# Reading a nanobody interface on a butyryltransferase

The target was a butyryltransferase from Pseudomonadota, and the binder was a 115-residue nanobody. All structures and outcomes described here were computed predictions, unverified by experiment.

Target sequence: MLKSKTIQLRLVQEDDAEFITQLRGDEKYNTHLSKCDTSVEAQRLWIRAYKEDEQQKKQFYFIIERLDGTKCGTVRLYDFKGVSFCWGSWILNHEKTRYAALESALLVYQFGFDVLGFKKCHFDVRKDNHAVNKFHKKFGARLVGDTDLDYLYEIYPSDIEPMKLKCEKILGR

Starting nanobody: QLQLVESGGGLVQAGGSMRLSCAASRNVANMVLGWHRQAPGKQRELVAKIYRRYTYYADSVKGRFTISRDNTKNTVYLQMNSLKVEDTAVYYCAAEDPERNLTYWGQGTQVTVSS

A model of the two together, with the target as the first chain:
Amino acid sequence: MLKSKTIQLRLVQEDDAEFITQLRGDEKYNTHLSKCDTSVEAQRLWIRAYKEDEQQKKQFYFIIERLDGTKCGTVRLYDFKGVSFCWGSWILNHEKTRYAALESALLVYQFGFDVLGFKKCHFDVRKDNHAVNKFHKKFGARLVGDTDLDYLYEIYPSDIEPMKLKCEKILGR
Amino acid sequence: QLQLVESGGGLVQAGGSMRLSCAASRNVANMVLGWHRQAPGKQRELVAKIYRRYTYYADSVKGRFTISRDNTKNTVYLQMNSLKVEDTAVYYCAAEDPERNLTYWGQGTQVTVSS
Repeated sequence: MLKSKTIQLRLVQEDDAEFITQLRGDEKYNTHLSKCDTSVEAQRLWIRAYKEDEQQKKQFYFIIERLDGTKCGTVRLYDFKGVSFCWGSWILNHEKTRYAALESALLVYQFGFDVLGFKKCHFDVRKDNHAVNKFHKKFGARLVGDTDLDYLYEIYPSDIEPMKLKCEKILGR
Repeated sequence: QLQLVESGGGLVQAGGSMRLSCAASRNVANMVLGWHRQAPGKQRELVAKIYRRYTYYADSVKGRFTISRDNTKNTVYLQMNSLKVEDTAVYYCAAEDPERNLTYWGQGTQVTVSS
């Protein structure tokens, strides 16, 4: 359990499969799915395999909750390469708190750098996802390359310190 | 993009056996593979799924059907034994990528079980 001011992160359990499927399955396009939805069963099988990876510390998948337990998103740390981790699978729905994106990103970096001991983080973002690109740049991410479709970023513990201070002010003392 | 091509369907007598195959156009090791079926006038229903060593079967097919995969051939199989008339349906291969929230479907193959 990783706690912030308005949200907390807890590890995914198999019983979260329906929530994750609904969150990831584009709610606008899934309004007509039956309760025997194959996407829920695919998610359950994926989670069972994931719990093996979690036990071996190969990846960590979290439910983002408001402090009252209301589920409002997901986030995952994965692709562990040497001293670097990646994070993503980051989705927040309409139940999110005002600053949940900032809070969840800080919790991810705290977990990856301070608990898991990584020295840096790597990730890619689709070039046309302007809001997410702007978010990571404000957080201190360094542009280190690109592909046809993606920008490639790295971020270090020292890069996030200015945003940590800003978030303490934004969230109140 | 991912293409899925089913094969092995056809006509079979009740009590018989049939094996369906579904070949993927690229690597699917990180995907949940499965089979669904749709009988005329009915909703599409899940038959079986496989991810790594984990499998799921609908109650109506447990003990009669076996799903398997060969990641070196990017292929998923459905072995159907002790077939019943109610197994008559179009069988669809599916590959689901939970990380990218994408599902790919084959065009389907007809299985007809005659009495």

The site centred on a helical stretch of the target from Glu41 to Asp53, where Leu45, Trp46 and two alanines offered nonpolar surface among charged residues. Nearby lay the target's Arg24, a loop carrying Thr38 and a strand carrying Arg76.

Each mutant was made from the best design so far, the incumbent, and compared with it. Numbering ran sequentially along each chain and followed no antibody scheme.

## 1. Ile50→Tyr

Grafting Ile50→Tyr onto the starting design loosened its predicted grip on the target. This CDR2 isoleucine had only grazed the target's Leu45, and the mutant could not be placed reliably. So slight a contact did not explain the loss. Isoleucine stayed.

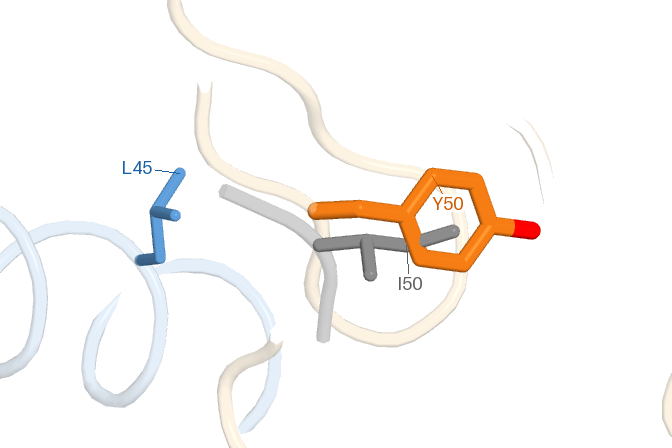
Ile50→Tyr beside the target's Leu45, with the old side chain in gray, the new one in orange and target residues in blue. The close-ups each come from a single predicted structure, whose polar contacts are dashed; the text counts only contacts that most of the models share.

## 2. Tyr54→Arg

Engineered into the incumbent, Tyr54→Arg greatly weakened predicted binding. The CDR2 tyrosine had rested against the target's Arg48, Ala49 and Glu52 and hydrogen-bonded to Glu52. The mutant had no dependable pose. Arginine could in principle pair with glutamate, but its flexible chain was probably a poor substitute for a flat ring tipped with a hydroxyl.

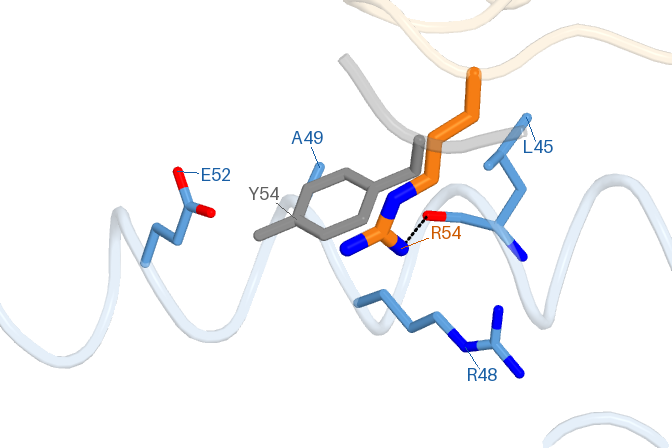
Tyr54→Arg with the target's Leu45, Arg48, Ala49 and Glu52.

## 3. Arg53→His

The predicted binding verdict on Arg53→His was steady. In CDR2, arginine's salt bridge to the target's Glu52 became a hydrogen bond from histidine to the same residue. A full positive charge therefore seemed unnecessary here. With nothing gained, the incumbent kept arginine.

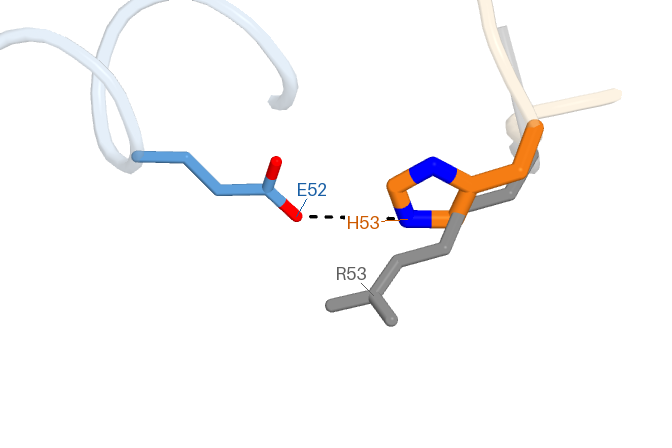
Arg53→His beside the target's Glu52.

## 4. Arg53→Thr

Putting Arg53→Thr into the incumbent left its modelled grip about the same. The salt bridge to the target's Glu52 disappeared, threonine found no lasting partner, and the binder shifted. The bridge apparently contributed little, perhaps because pairing two charges also means stripping water from them. The edit was not kept.

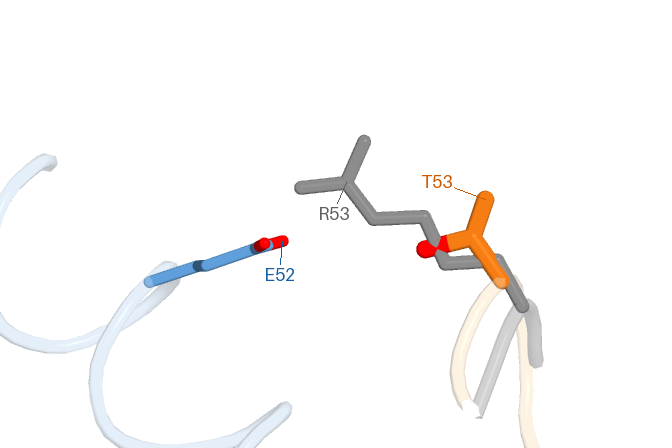
Arg53→Thr beside the target's Glu52.

## 5. Tyr51→Gly

Built into the incumbent, Tyr51→Gly sharply loosened computed binding. This CDR2 ring had covered the target's Leu45, Trp46 and Ala49, the nonpolar middle of the helix. Glycine has no side chain to bury that surface, which likely explained both the loss and the lack of a convincing pose.

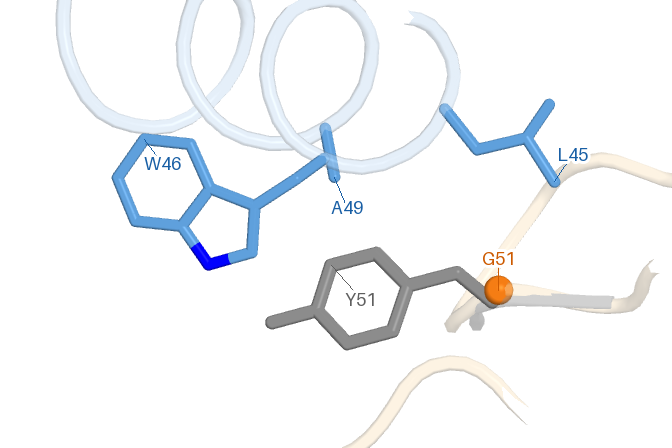
Tyr51→Gly, with the mutant laid onto the earlier pose, near the target's Leu45, Trp46 and Ala49.

## 6. Asn101→Trp

For Asn101→Trp, the verdict was little change in predicted binding. The CDR3 asparagine had leaned on the target's Arg24. In a shifted pose, tryptophan touched Arg24 and also reached Ile20, Thr21 and Gln43. The wider footprint brought no net benefit, so asparagine remained.

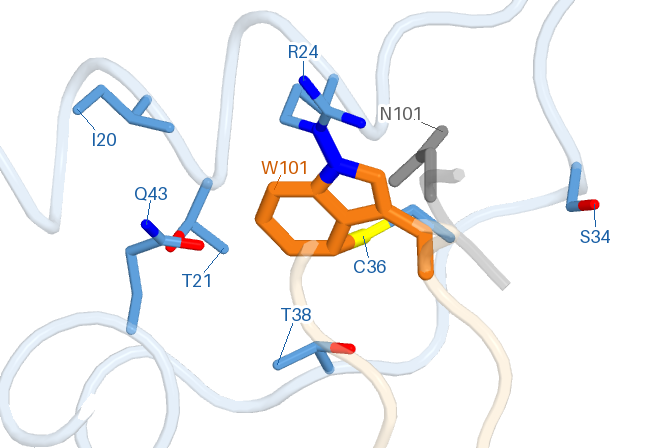
Asn101→Trp among target residues including Ile20, Thr21, Arg24 and Gln43.

## 7. Glu96→Lys

Grafting Glu96→Lys onto the incumbent greatly loosened its predicted grip. The CDR3 glutamate had lain against the target's Ala42, and no trustworthy pose emerged with lysine. Reversing the charge may have hurt, but the glutamate had made no salt bridge to the target, so its contacts left the cause open.

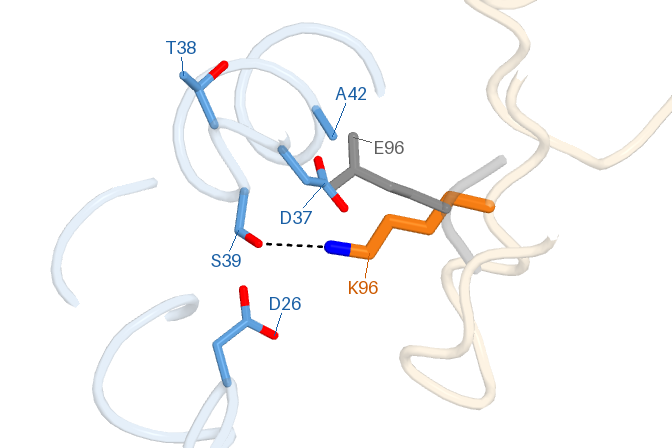
Glu96→Lys with the target's Asp26, Asp37, Thr38, Ser39 and Ala42.

## 8. Tyr54→Val

Engineered into CDR2, Tyr54→Val weakened modelled binding, and the mutant's placement was uncertain. Valine is nonpolar but short, and its side chain could not reproduce tyrosine's hydrogen bond to the target's Glu52. Together with the larger loss from arginine, this suggested that the surface around Arg48 and Ala49 suited tyrosine's combination of ring and hydroxyl.

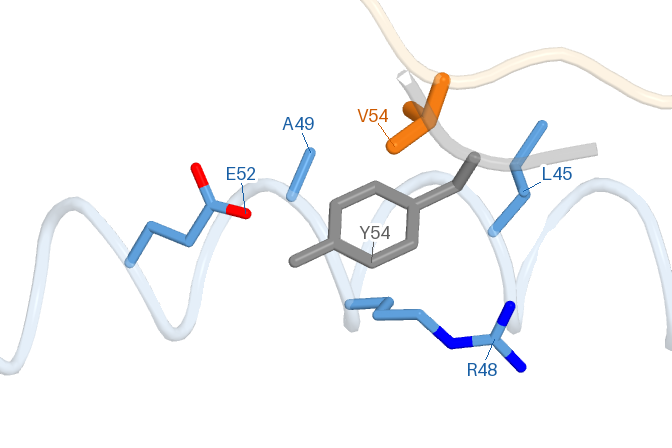
Tyr54→Val with the target's Leu45, Arg48, Ala49 and Glu52.

## 9. Glu96→Pro

The computed binding verdict on Glu96→Pro was much worse. Glutamate had touched the target's Ala42, whereas the proline mutant could not be positioned with confidence. Proline might have distorted the base of CDR3, but it shared a simpler possible liability with lysine: the carboxylate was gone.

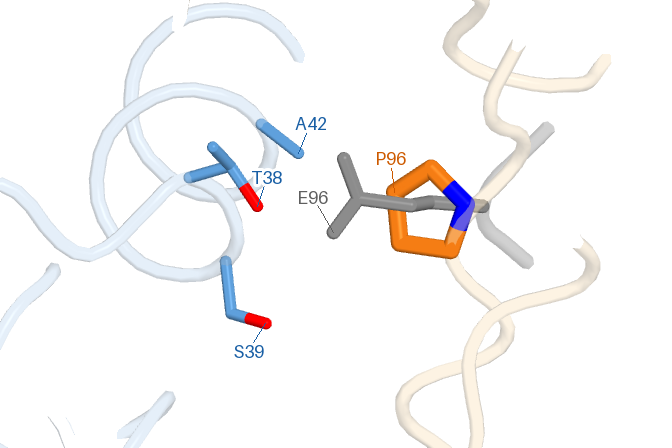
Glu96→Pro, with the mutant laid onto the earlier pose, near the target's Thr38, Ser39 and Ala42.

## 10. Asn101→Lys

Introducing Asn101→Lys left the incumbent's expected grip essentially unchanged. The binder moved, and position 101 left the target's Arg24 to brush Leu33 and Asp124. The binder's Glu99 and Arg100 gained hydrogen bonds to the target's Ser89 and Gln43, respectively, but Arg100 also approached the like-charged Arg24. Gains and costs may have cancelled, and the starting design remained the incumbent.

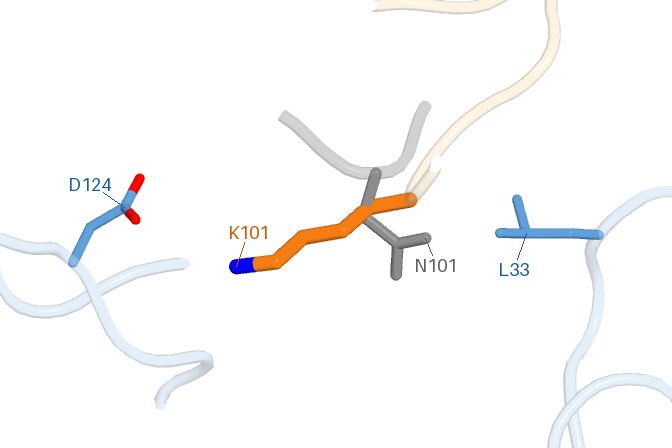
Asn101→Lys, with the old binder laid onto the new pose, near the target's Leu33 and Asp124.

## 11. Glu96→Leu

Placed in the incumbent, Glu96→Leu severely weakened predicted binding and gave no reliable pose. Had nonpolar contact with the target's Ala42 been the whole requirement, leucine should have been a reasonable substitute. Positive, cyclic and hydrophobic replacements had now all fared badly, pointing to a need for glutamate's polar, acidic end.

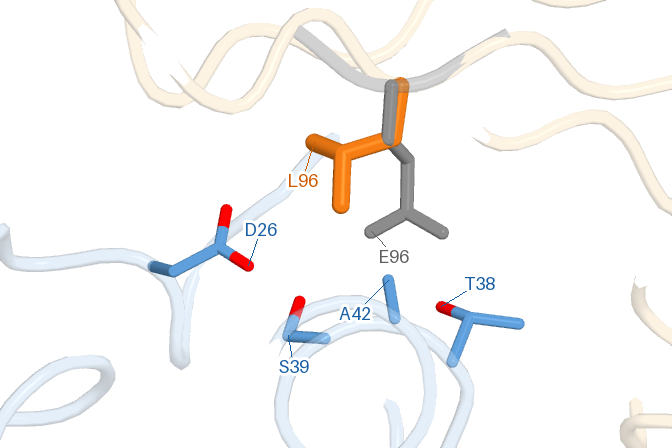
Glu96→Leu with the target's Asp26, Thr38, Ser39 and Ala42.

## 12. Pro98→Val

The predicted binding verdict on Pro98→Val was a large improvement. Proline in CDR3 had contacted only the target's Trp46. In a shifted pose, valine kept that contact, added Ala42 and Gln43, and made a hydrogen bond through its backbone to Arg24.

Elsewhere, the binder's Glu96 settled against the target's Thr38 and hydrogen-bonded to the backbone of Ser39, while the binder's Asn101 gained a hydrogen bond to Asp37. Releasing proline's backbone constraint plausibly let the whole loop seat better. This mutant became the incumbent.

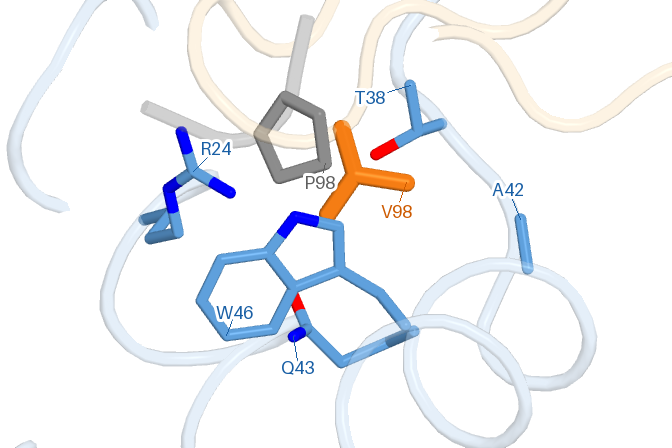
Pro98→Val with the target's Arg24, Thr38, Ala42, Gln43 and Trp46.

## 13. Thr103→Trp

Grafting Thr103→Trp onto the new incumbent greatly loosened its modelled grip. The CDR3 threonine had shared a main-chain hydrogen bond with the target's Cys36 and also bonded to the backbone of Asp37. Tryptophan lay against the target's Tyr29 instead.

Although the binder's Tyr56 gained contact with Leu45, its Glu96 lost both the packing against Thr38 and the hydrogen bonds to Ser39. The bulky ring probably disrupted the polar fit along this target loop. Threonine was retained.

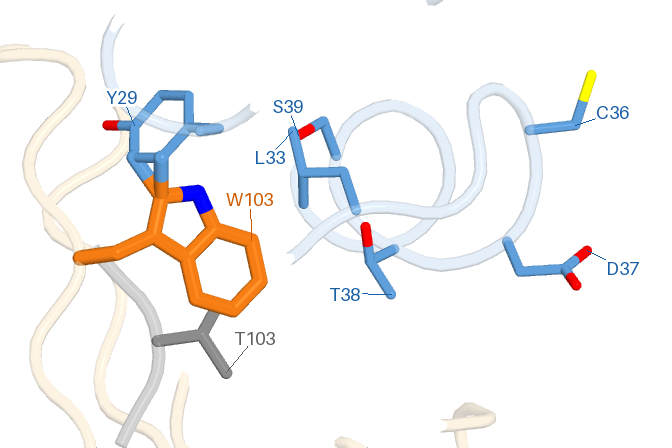
Thr103→Trp with the target's Tyr29, Leu33 and Cys36 through Ser39.

## 14. Glu99→Pro

Engineered into the incumbent, Glu99→Pro tightened predicted binding. The CDR3 glutamate had touched the target's Trp46, formed a salt bridge with Arg76 and hydrogen-bonded through its backbone to Arg24. Proline gave up both polar links and nestled against Trp46 and Arg76, while the binder's Tyr56 gained contact with the target's Leu45. Compact packing and a stiffer loop may have outweighed the lost bonds. The edit was carried forward alongside Val98.

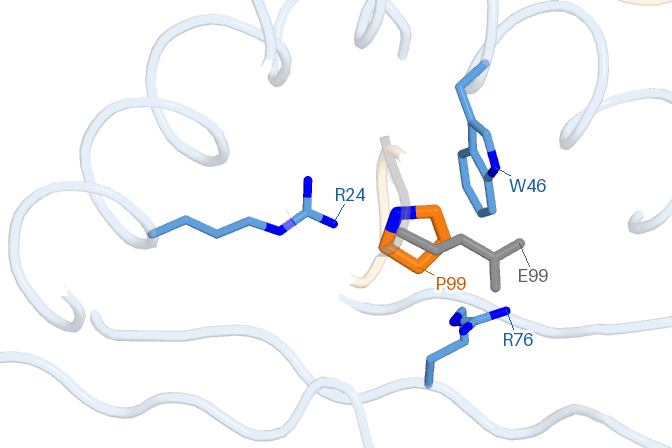
Glu99→Pro with the target's Arg24, Trp46 and Arg76.

## 15. Pro99→Tyr

For Pro99→Tyr, the verdict was far weaker computed binding. Tyrosine kept contact with the target's Arg76 but left Trp46, reaching Tyr78 and forming hydrogen bonds to Gln59 and, through its backbone, Ser89.

The pose moved too. The binder's Val32 traded the target's Ala42 for Trp46, Lys49 traded Glu41 for Trp46, Leu46 lost Glu41, and Tyr54 gained Leu45. The larger side chain seemingly found its new partners at the expense of the overall fit, so proline stayed.

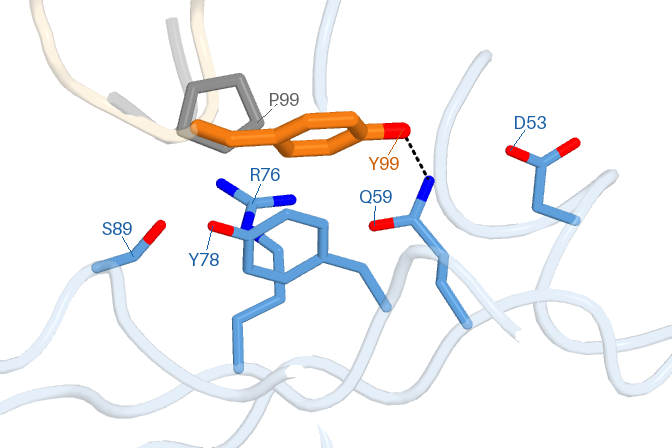
Pro99→Tyr, with the old binder laid onto the new pose, near the target's Gln59, Arg76, Tyr78 and Ser89.

## The final design and what the target favored

The best design of the series carried Pro98→Val and Glu99→Pro. It was predicted to bind far better than the start, with a confidently modelled interface.

Final nanobody: QLQLVESGGGLVQAGGSMRLSCAASRNVANMVLGWHRQAPGKQRELVAKIYRRYTYYADSVKGRFTISRDNTKNTVYLQMNSLKVEDTAVYYCAAEDVPRNLTYWGQGTQVTVSS

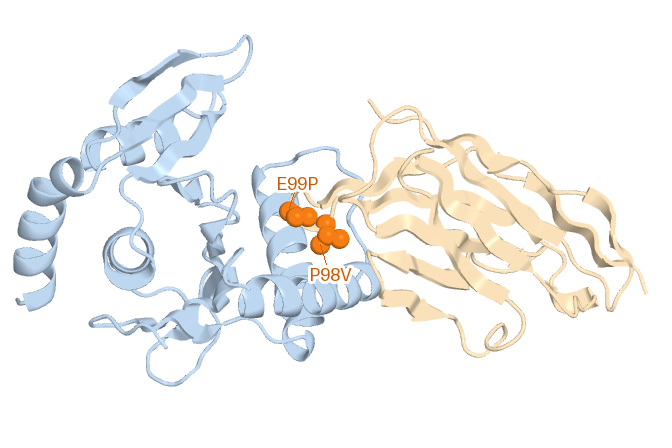
The whole final complex, with the target in pale blue, the binder in pale orange and the side chains changed by Pro98→Val and Glu99→Pro as orange spheres.

Along the target helix, the predictions favored aromatic side chains in CDR2: Tyr51 over Leu45, Trp46 and Ala49, and Tyr54 both packing against the helix and hydrogen-bonding to Glu52. In CDR3 they favored compact nonpolar residues, Val98 and Pro99, against the target's Trp46. Proline's value depended on its exact place, since removing it helped at 98 and adding it helped at 99. The target loop from Cys36 to Ser39 was best served by hydrogen-bonding partners, notably the binder's Glu96 and Thr103.

Binder positions 53 and 101 tolerated the replacements tried, although both were tested before the Val98 edit. The predictions argued against losing the tyrosine at 51 or 54, replacing Glu96, or placing a large aromatic at 50, 99 or 103.